The target is the Mor transcription activator domain-containing protein from Candidatus Jettenia, and the binder is an antibody Fv.

Target sequence: MPKPMSYDALDQLYQRFCADFGPDVAEKVFKVFVQELSGCRISIPKASYFIREARNKRIKMLFHGGNYEELALRFGITTRLVRRIVHGD

Starting design, with each chain numbered sequentially: VH: EVKLEESGGGLVQPGGSMKLSCATSGFTLSKLEMDWVRQSPEKGLEWVAEIDNDSPDPATYYAESVKGRFTISRDDSKRRVYLQMNTLRAEDTGIYYCTGTGMKMSDGEYWGQGTLVTVSA VL: DVVMTQTPLSLPVSLGNQASISCRSSQSLLDSDGNTYLHWYLQKPGQSPKLLIYKVSNRYSGVPDRFSGSGSGTDFTLKISRVEAEDLGVYFCSQDYDDTITFGSGTKLEIK

Computed backbone of the complex, before any changes:
Amino acid sequence: MPKPMSYDALDQLYQRFCADFGPDVAEKVFKVFVQELSGCRISIPKASYFIREARNKRIKMLFHGGNYEELALRFGITTRLVRRIVHGD
Amino acid sequence: EVKLEESGGGLVQPGGSMKLSCATSGFTLSKLEMDWVRQSPEKGLEWVAEIDNDSPDPATYYAESVKGRFTISRDDSKRRVYLQMNTLRAEDTGIYYCTGTGMKMSDGEYWGQGTLVTVSA
Amino acid sequence: DVVMTQTPLSLPVSLGNQASISCRSSQSLLDSDGNTYLHWYLQKPGQSPKLLIYKVSNRYSGVPDRFSGSGSGTDFTLKISRVEAEDLGVYFCSQDYDDTITFGSGTKLEIK
């Protein structure tokens, strides 16, 4: 069976999963990936996007109506940004 | 001493492009959110854009009138904030101020002296 | 966008007299933290705007106590108890309650 082109970013990702987690896990993950995304065009956000989304969820959980300044200090961001995050629901 | 100094303004034809720069000193830029505000006789003070301090990929926000045409950016290591203005229109004419706000307004709010942008044929 | 309506547009006043400037917002600026996100700026001739009053009634650092702000909901007032020559300029209200910032059209304070 001919091997996929080695410069394909998806193939490189698959090989990295094989190396880190073993071929059984990699196959299961990539089966789902192909099933869900075949024929689609997607943009992969930077890692900072996911870290920020997790942080923003935590900020919303900790918010109780009076603590913008506490959260701003805790997370090292401005009170205006905390308000933007909380209001963004 | 806190200083904000805008530069890069001038005369430009409609449809043209221009990049404004704001040199900052006297504070730690990475701790501030930064904005551009413009002023014209016809519309008064008008907020244009904001960039937060959420490194390494700060979020940006734009007034509806400039969305898609203007891009705010920052380089904290160079202590500069930028405004790239594309597809300029006559109504973009005005004095452009760079502004900075600390963690809360009482910690500091700073304005530069402004740079004039004139969009005219 | 929140619309800020400011009156009067021009306010001639004699030195030593009180001045009063009104600002109205198109929606409430009160947030869940109990603060109202209405601010006042002064732009002196030839200068950039400078923050004067934040969150309705709090004087910014270095602002004399003859300046006071009041109001709630959508109606706000800036008062200058004894106008001095250094108070000349244009006064702007602003809001930063939502994702945008908007300003009033300005009130030019002039000495009679």
């Amino acid at each position: 069976m001919p091997k996929p082109m080695s410069y394909d970013a998806l193939d490189q990702l698959y090989q990295r999963f094989c190396a880190d987690f073993g071929p059984d896990v990699a196959e299961k993950v990539f089966k789902v990936f192909v099933q869900e995304l075949s024929g689609c065009r997607i943009s992969i956000p930077k890692a900072s996007y996911f870290i920020r989304e997790a942080r923003n969820k935590r900020i919303k959980m900790l918010f109780h109506g009076g603590n913008y300044e506490e959260l701003a200090l805790r997370f090292g961001i401005t009170t205006r940004l905390v308000r933007r995050i909380v209001h963004g629901d | 001493e806190v200083k904000l100094e805008e530069s890069g303004g001038g005369l430009v034809q409609p449809g043209g492009s221009m990049k404004l720069s704001c040199a900052t000193s006297g504070f730690t830029l990475s701790k501030l959110e930064m904005d551009w505000v413009r002023q014209s006789p016809e519309k008064g003070l008008e907020w244009v854009a904001e960039i937060d301090n959420d490194s390494p990929d700060p979020a940006t926000y734009y007034a509806e009138s400039v969305k898609g045409r203007f891009t705010i950016s920052r380089d904290d290591s160079k202590r500069r904030v930028y405004l790239q203005m594309n597809t300029l229109r006559a109504e973009d004419t005005g004095i452009y101020y760079c502004t900075g706000t600390g963690m809360k307004m009482s910690d500091g709010e700073y304005w530069g002296q402004g740079t004039l942008v004139t969009v005219s044929a | 966008d929140v619309v800020m309506t400011q009156t009067p547009l021009s306010l001639p006043v004699s030195l030593g007299n009180q001045a009063s400037i009104s600002c109205r917002s198109s929606q409430s600026l009160l947030d869940s933290d109990g603060n109202t996100y209405l601010h006042w700026y002064l732009q002196k001739p030839g200068q950039s705007p400078k923050l004067l009053i934040y969150k309705v009634s709090n004087r910014y650092s270095g602002v004399p106590d003859r300046f006071s702000g009041s109001g709630s909901g959508t109606d706000f007032t800036l008062k200058i108890s004894r106008v001095e020559a250094e108070d000349l300029g244009v006064y702007f209200c602003s809001q930063d309650y939502d994702d945008t910032i908007t300003f009033g059209s300005g009130t030019k304070l002039e000495i009679k």

Every structure and every statement about binding below comes from computational prediction, not from measurement.

The first candidate carries two edits to the parent sequence, which for now is the starting design: K to R at position 104 of VH, in CDR-H3, and Y to D at position 97 of VL, in CDR-L3. Does the pair help, hurt or do neither?

Prediction: the pair is expected to leave affinity about where it was, so the parent sequence stays. In the parent, VH K104 forms a salt bridge with target E69; R104 still lies against E69 and also touches target T79, but the salt bridge is no longer seen. The backbone of VL residue 97 shifts its hydrogen bond from target R83 to target R80. Small gains and losses elsewhere may roughly cancel, and the two edits cannot be judged separately.

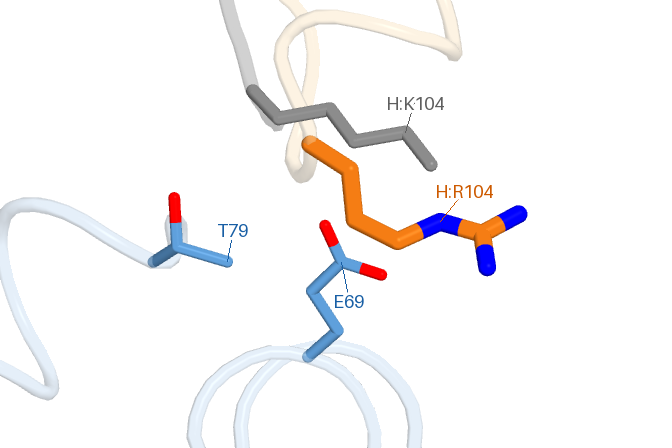
Close-up of VH K104R with target E69 and T79; the old side chain is gray, the new one orange and the target's residues blue. Throughout, dashed lines are the polar contacts of just the one model drawn; the text goes by what most predictions agree on, which may be fewer bonds.

What if S becomes G at position 32 of VL, in CDR-L1, removing a small polar side chain?

Prediction: this candidate is predicted to bind worse, and the parent sequence is kept. S32 rests against target G65, whereas G32 has no reliably modelled contact there. A likely reason is that glycine has no side chain with which to fill the space that serine occupied.

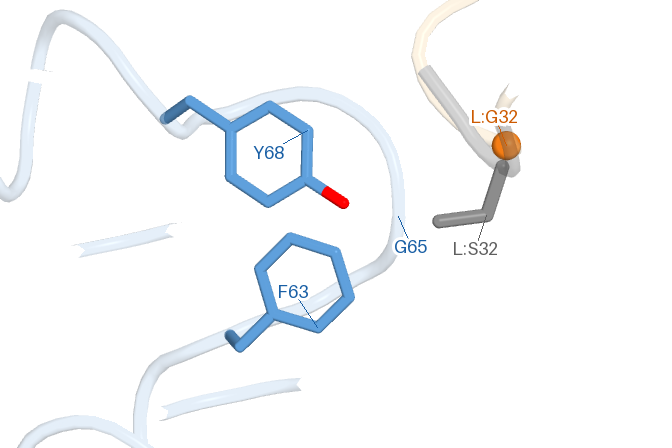
Close-up of VL S32G with target F63, G65 and Y68.

Now consider E to F at position 50 of VH, in CDR-H2, which trades a negative charge for an aromatic ring. Would the ring be a fair exchange?

Prediction: the edit is expected to reduce affinity, so it is not carried forward. In the parent sequence, E50 makes salt bridges with target R80 and R84 and also lies against R80. The model places no dependable contact for F50. Phenylalanine is uncharged, so it probably cannot replace the attraction between glutamate and two arginines.

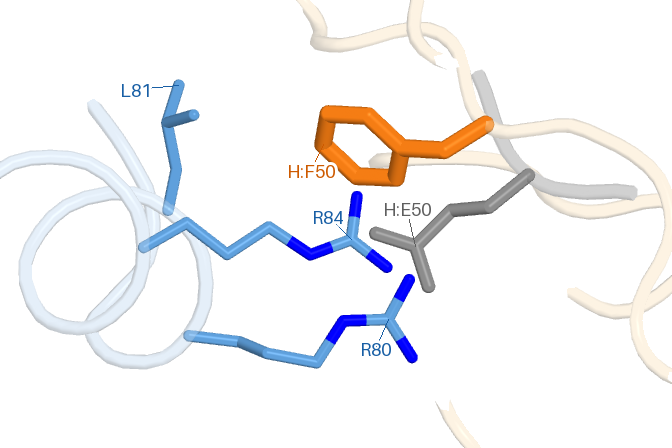
Close-up of VH E50F with target R80, L81 and R84.

A different acid in CDR-H2 is next: D to Y at position 54 of VH. Can a large aromatic residue stand in for a small charged one here?

Prediction: little change in affinity is expected, and the parent sequence stays. D54 forms salt bridges with target R52 and R55 and touches target L81. Y54 gives these up and lies against target I51 instead. Elsewhere, VL Y97 gains contact with target H87, while VL D99 loses its salt bridge with target R84. Perhaps the new aromatic surface offsets the lost charge.

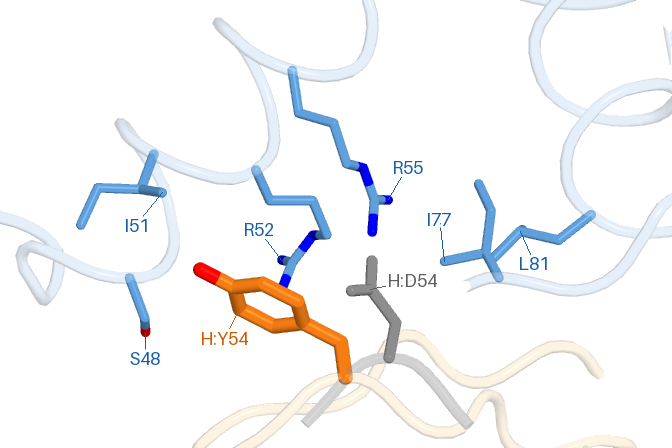
Close-up of VH D54Y with target S48, I51, R52, R55, I77 and L81.

Over on the light chain, the next edit is D to W at position 99 of VL, in CDR-L3. What does swapping an acid for the bulkiest aromatic residue do?

Prediction: affinity is expected to hold roughly steady, with no gain to carry forward. D99 pairs by charge with target R84, and its backbone also hydrogen-bonds to R84. W99 loses the salt bridge, and its backbone hydrogen bond goes to target R80. At the same time VL D31 gains a salt bridge with target R83, which may help to compensate.

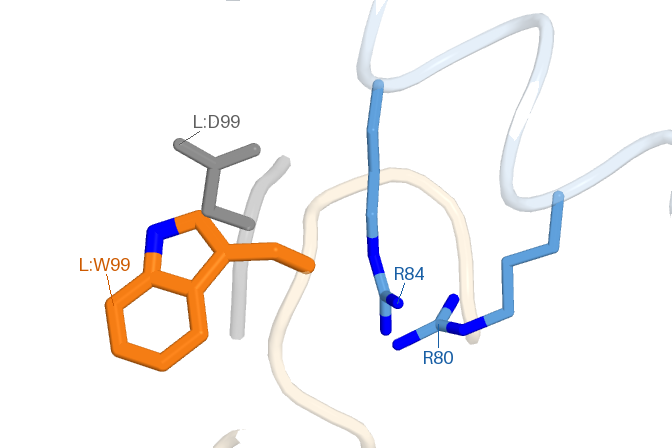
Close-up of VL D99W with target R80 and R84.

Back at position 54 of VH, the edit is now D to N. The side chain keeps nearly the same size but loses its charge. Is that gentler than tyrosine?

Prediction: no, this candidate is predicted to bind worse than the parent sequence, which remains in place. The salt bridges from D54 to target R52 and R55 disappear, as does its contact with target L81, and N54 has no confidently placed contact. Lost charge alone cannot be the whole explanation, because tyrosine lost it too; asparagine may suffer because it also brings no large surface in return.

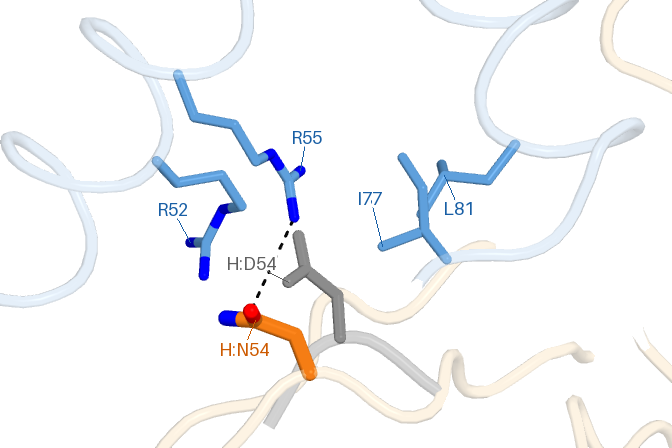
Close-up of VH D54N with target R52, R55, I77 and L81.

Some edits touch residues that do little themselves. What follows from A to G at position 59 of VH, near the end of CDR-H2?

Prediction: this candidate is expected to enhance affinity, and it becomes the new parent sequence. Residue 59 makes only slight contact with target R52 before and after, so the edited side chain does not explain the gain directly. The changes lie nearby: VH N53 gains a side-chain hydrogen bond to the backbone of target T78, and both N53 and D54 now touch target I77. VL D96 loses its salt bridge with target R80. Glycine's greater flexibility may let the loop settle better, though this is only an inference.

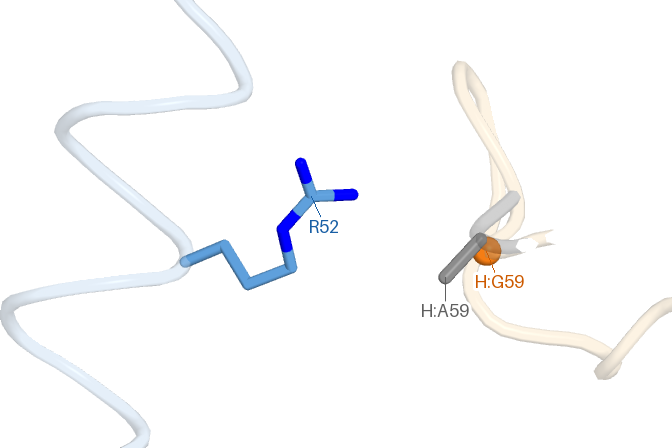
Close-up of VH A59G with target R52.

With G59 in place, the next edit is Y to D at position 37 of VL, in CDR-L1. The neighboring target residue is an arginine, so might an acid do well?

Prediction: the candidate is predicted to bind far worse, and the parent sequence is unchanged. Y37 lies against target R83, but the model finds no trustworthy contact for D37. The opposite charge evidently does not rescue the edit in the prediction, perhaps because aspartate is too small to replace tyrosine's broad aromatic surface.

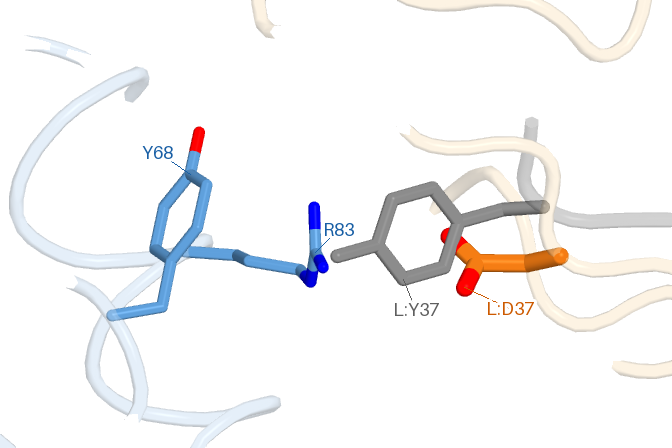
Close-up of VL Y37D with target Y68 and R83.

Also in CDR-L1, what happens when D becomes V at position 31 of VL, exchanging a charged side chain for a greasy one?

Prediction: the edit is expected to reduce affinity and is dropped. D31 hydrogen-bonds to target Y68 and H87 and rests against Y68. V31 only grazes Y68, R83 and H87. Valine's side chain cannot form hydrogen bonds, which plausibly accounts for much of the loss. The nearby backbone hydrogen bond between VL D33 and target G65 also disappears.

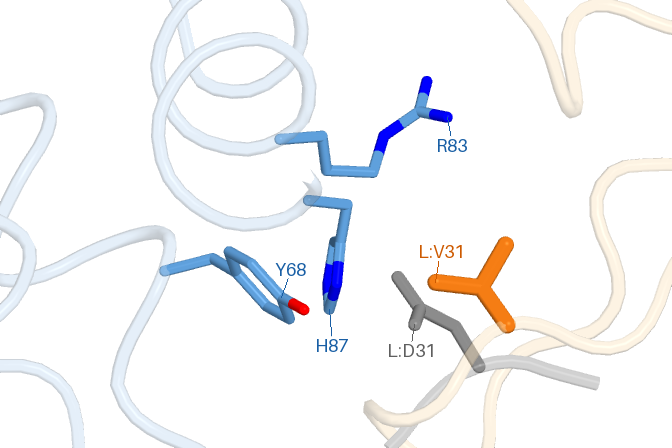
Close-up of VL D31V with target Y68, R83 and H87.

Two edits now arrive together: D to H at position 35 of VH, in CDR-H1, and D to G at position 99 of VL, in CDR-L3. Both remove a negative charge. What is the combined effect?

Prediction: the pair is predicted to bind better, so both edits join the parent sequence. D35 has no lasting contact with the target, and H35 makes only a light one with target R80. At VL position 99, the backbone hydrogen bond to target R84 survives the change to glycine, and another forms to target D89. Removing an acid near D89 may ease repulsion, but the contacts do not show which edit deserves the credit.

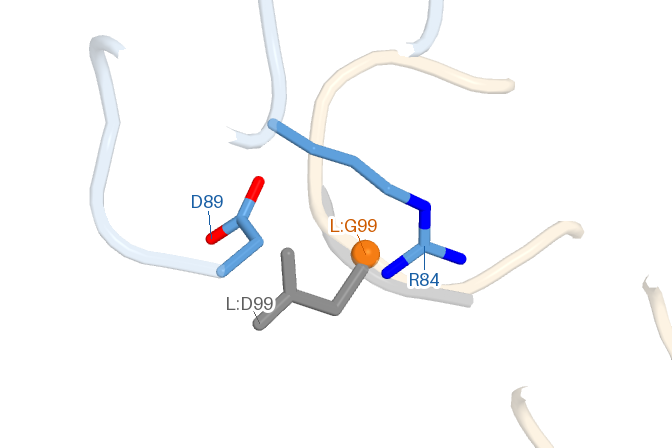
Close-up of VL D99G with target R84 and D89.

Next door in CDR-L3, D becomes Y at position 96 of VL. Is this acid as replaceable as the one at 99?

Prediction: it is not, since the candidate is predicted to bind far worse and the parent sequence stays. D96 holds target R83 with a salt bridge, and its backbone hydrogen-bonds to target R80 and R83. Y96 keeps only the backbone bond to R83. VL D31 gains a salt bridge with R83 but loses its hydrogen bond to target H87. The likeliest reason is that tyrosine lacks the negative charge that suits these arginines.

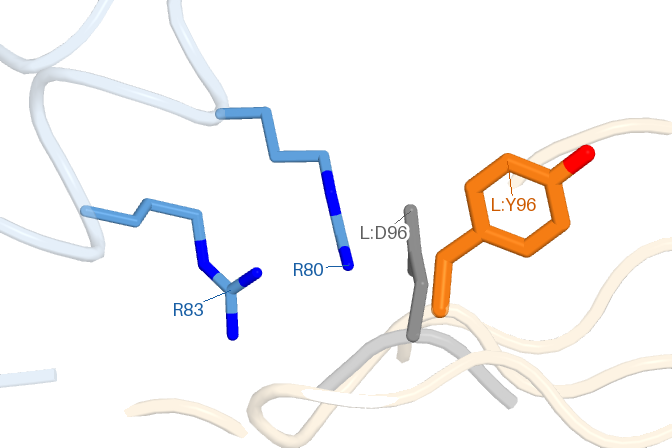
Close-up of VL D96Y with target R80 and R83.

What about an edit that keeps the charge and merely lengthens the side chain: D to E at position 52 of VH, in CDR-H2?

Prediction: this edit is expected to enhance affinity, and E52 enters the parent sequence. D52 only touches target L81; E52 keeps that contact and adds a salt bridge with target R55. Glutamate's extra length probably helps it reach the arginine. VH H35 also gains a hydrogen bond to target R80, and VH D57 gains a salt bridge with target R52, while E33 and E50 of VH lose some contact with R80.

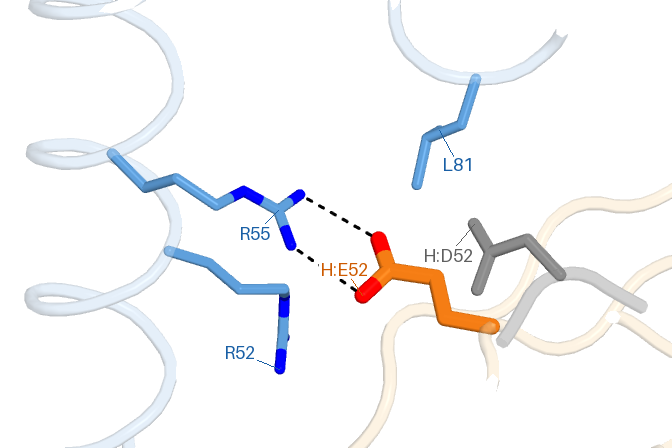
Close-up of VH D52E with target R52, R55 and L81.

Consider K to S at position 31 of VH, in CDR-H1. Does losing a positive charge matter here?

Prediction: affinity is expected to be essentially unaffected, and the parent sequence stands. Neither K31 nor S31 makes a lasting contact with the target, so the edit probably has little to disturb.

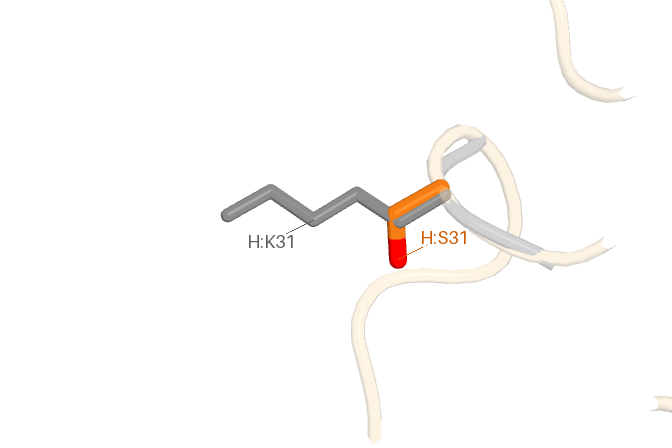
Close-up of VH K31S, with no target residue close enough to be drawn.

The following candidate has one edit in each chain: D to Q at position 57 of VH, in CDR-H2, and D to S at position 31 of VL, in CDR-L1. Can neutral polar residues do the work of two acids?

Prediction: together they are predicted to bind worse, so neither is kept. D57 forms a salt bridge with target R52 and a hydrogen bond to target S48; Q57 loses both, though it still touches S48 and keeps its backbone hydrogen bond to R52. S31 retains the hydrogen bond to target Y68 but not the one to target H87. Loss of negative charge is a reasonable suspect, but the two edits' shares remain unknown.

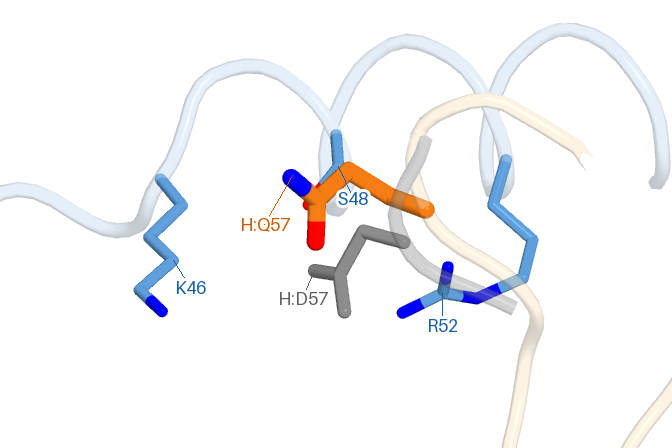
Close-up of VH D57Q with target K46, S48 and R52.

In CDR-H1, L to Y at position 32 of VH adds an aromatic ring and a hydroxyl group. Does the target notice?

Prediction: hardly, as affinity is expected to stay about the same and the parent sequence is retained. Neither L32 nor Y32 has a stable contact with the target, so the added ring probably has nothing to grip.

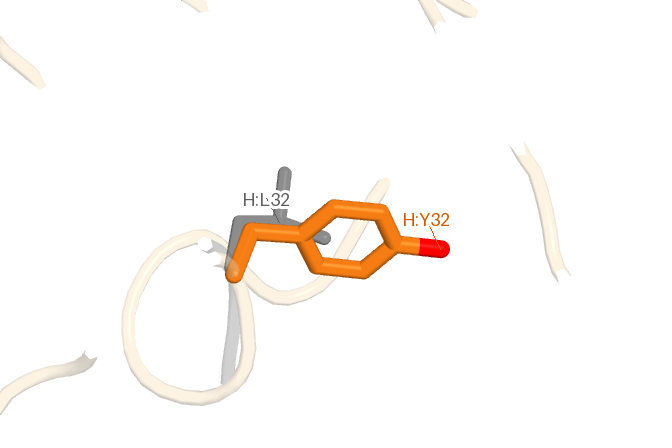
Close-up of VH L32Y, with no target residue close enough to be drawn.

Another pair falls in VL: D to E at position 31, in CDR-L1, and D to P at position 98, in CDR-L3. One keeps its charge, and the other becomes a rigid proline. How do they fare together?

Prediction: the pair is predicted to bind far worse, and the parent sequence is left alone. E31 keeps the hydrogen bonds to target Y68 and H87 and even touches target R83, so lost contact at position 31 does not explain the result. D98 rests against H87, while P98 only brushes target R84. Proline's rigidity may disturb the loop, but with both edits present that remains a suspicion.

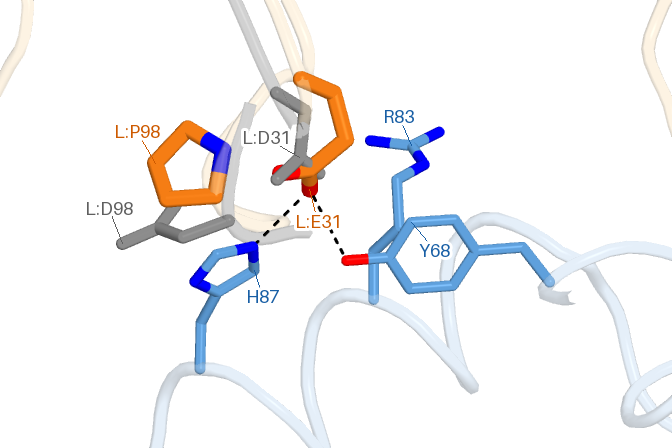
Close-up of VL D31E and D98P with target Y68, R83 and H87.

The overall best is therefore the last parent sequence, with D35H, D52E and A59G in VH and D99G in VL. It is predicted to bind far better than the starting design, although its modelled interface is only moderately confident.

Final design: VH: EVKLEESGGGLVQPGGSMKLSCATSGFTLSKLEMHWVRQSPEKGLEWVAEIENDSPDPGTYYAESVKGRFTISRDDSKRRVYLQMNTLRAEDTGIYYCTGTGMKMSDGEYWGQGTLVTVSA VL: DVVMTQTPLSLPVSLGNQASISCRSSQSLLDSDGNTYLHWYLQKPGQSPKLLIYKVSNRYSGVPDRFSGSGSGTDFTLKISRVEAEDLGVYFCSQDYDGTITFGSGTKLEIK

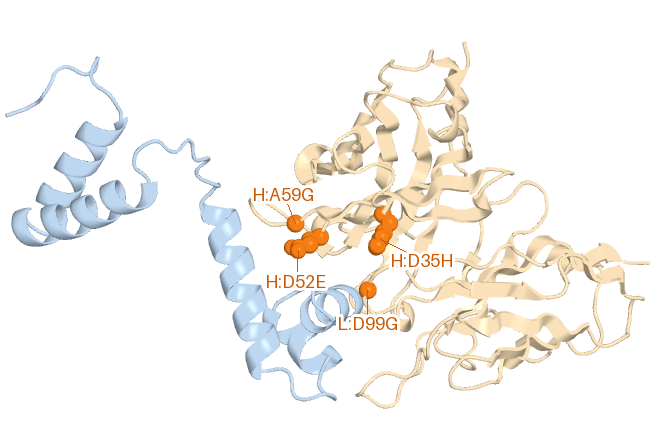
The whole final complex, with the target pale blue, the binder pale orange and the side chains that differ from the start shown as orange spheres.

What does this target want from a binder? Its surface here is rich in arginine, and the predictions favor acids placed to meet it. In VH, E50 faces R84, E52 reaches R55 and D57 pairs with R52; in VL, D96 meets R80 and R83. Phenylalanine at VH 50 and tyrosine at VL 96 are both predicted to be costly, and glutamine at VH 57 is suspect, though it was tried only alongside another edit.

Not every acid is essential. VH 54 is predicted to tolerate tyrosine but not asparagine, and VL 99 to tolerate tryptophan alone and glycine within a favorable pair.

In CDR-L1, the predictions favor a side chain at VL 31 that can hydrogen-bond to Y68 and H87, with aspartate the safest choice seen; a serine at VL 32 beside G65; and an aromatic residue at VL 37 against R83. VH M103 adds contact with A72 and L73, though no replacement was tried there. VH 31 and 32 appear free to vary, while G59 shows that a residue with little contact of its own can still matter. The changes to avoid are those that strip charge from the acids facing arginines, shrink the side chain at VL 37, or, more tentatively, put proline at VL 98.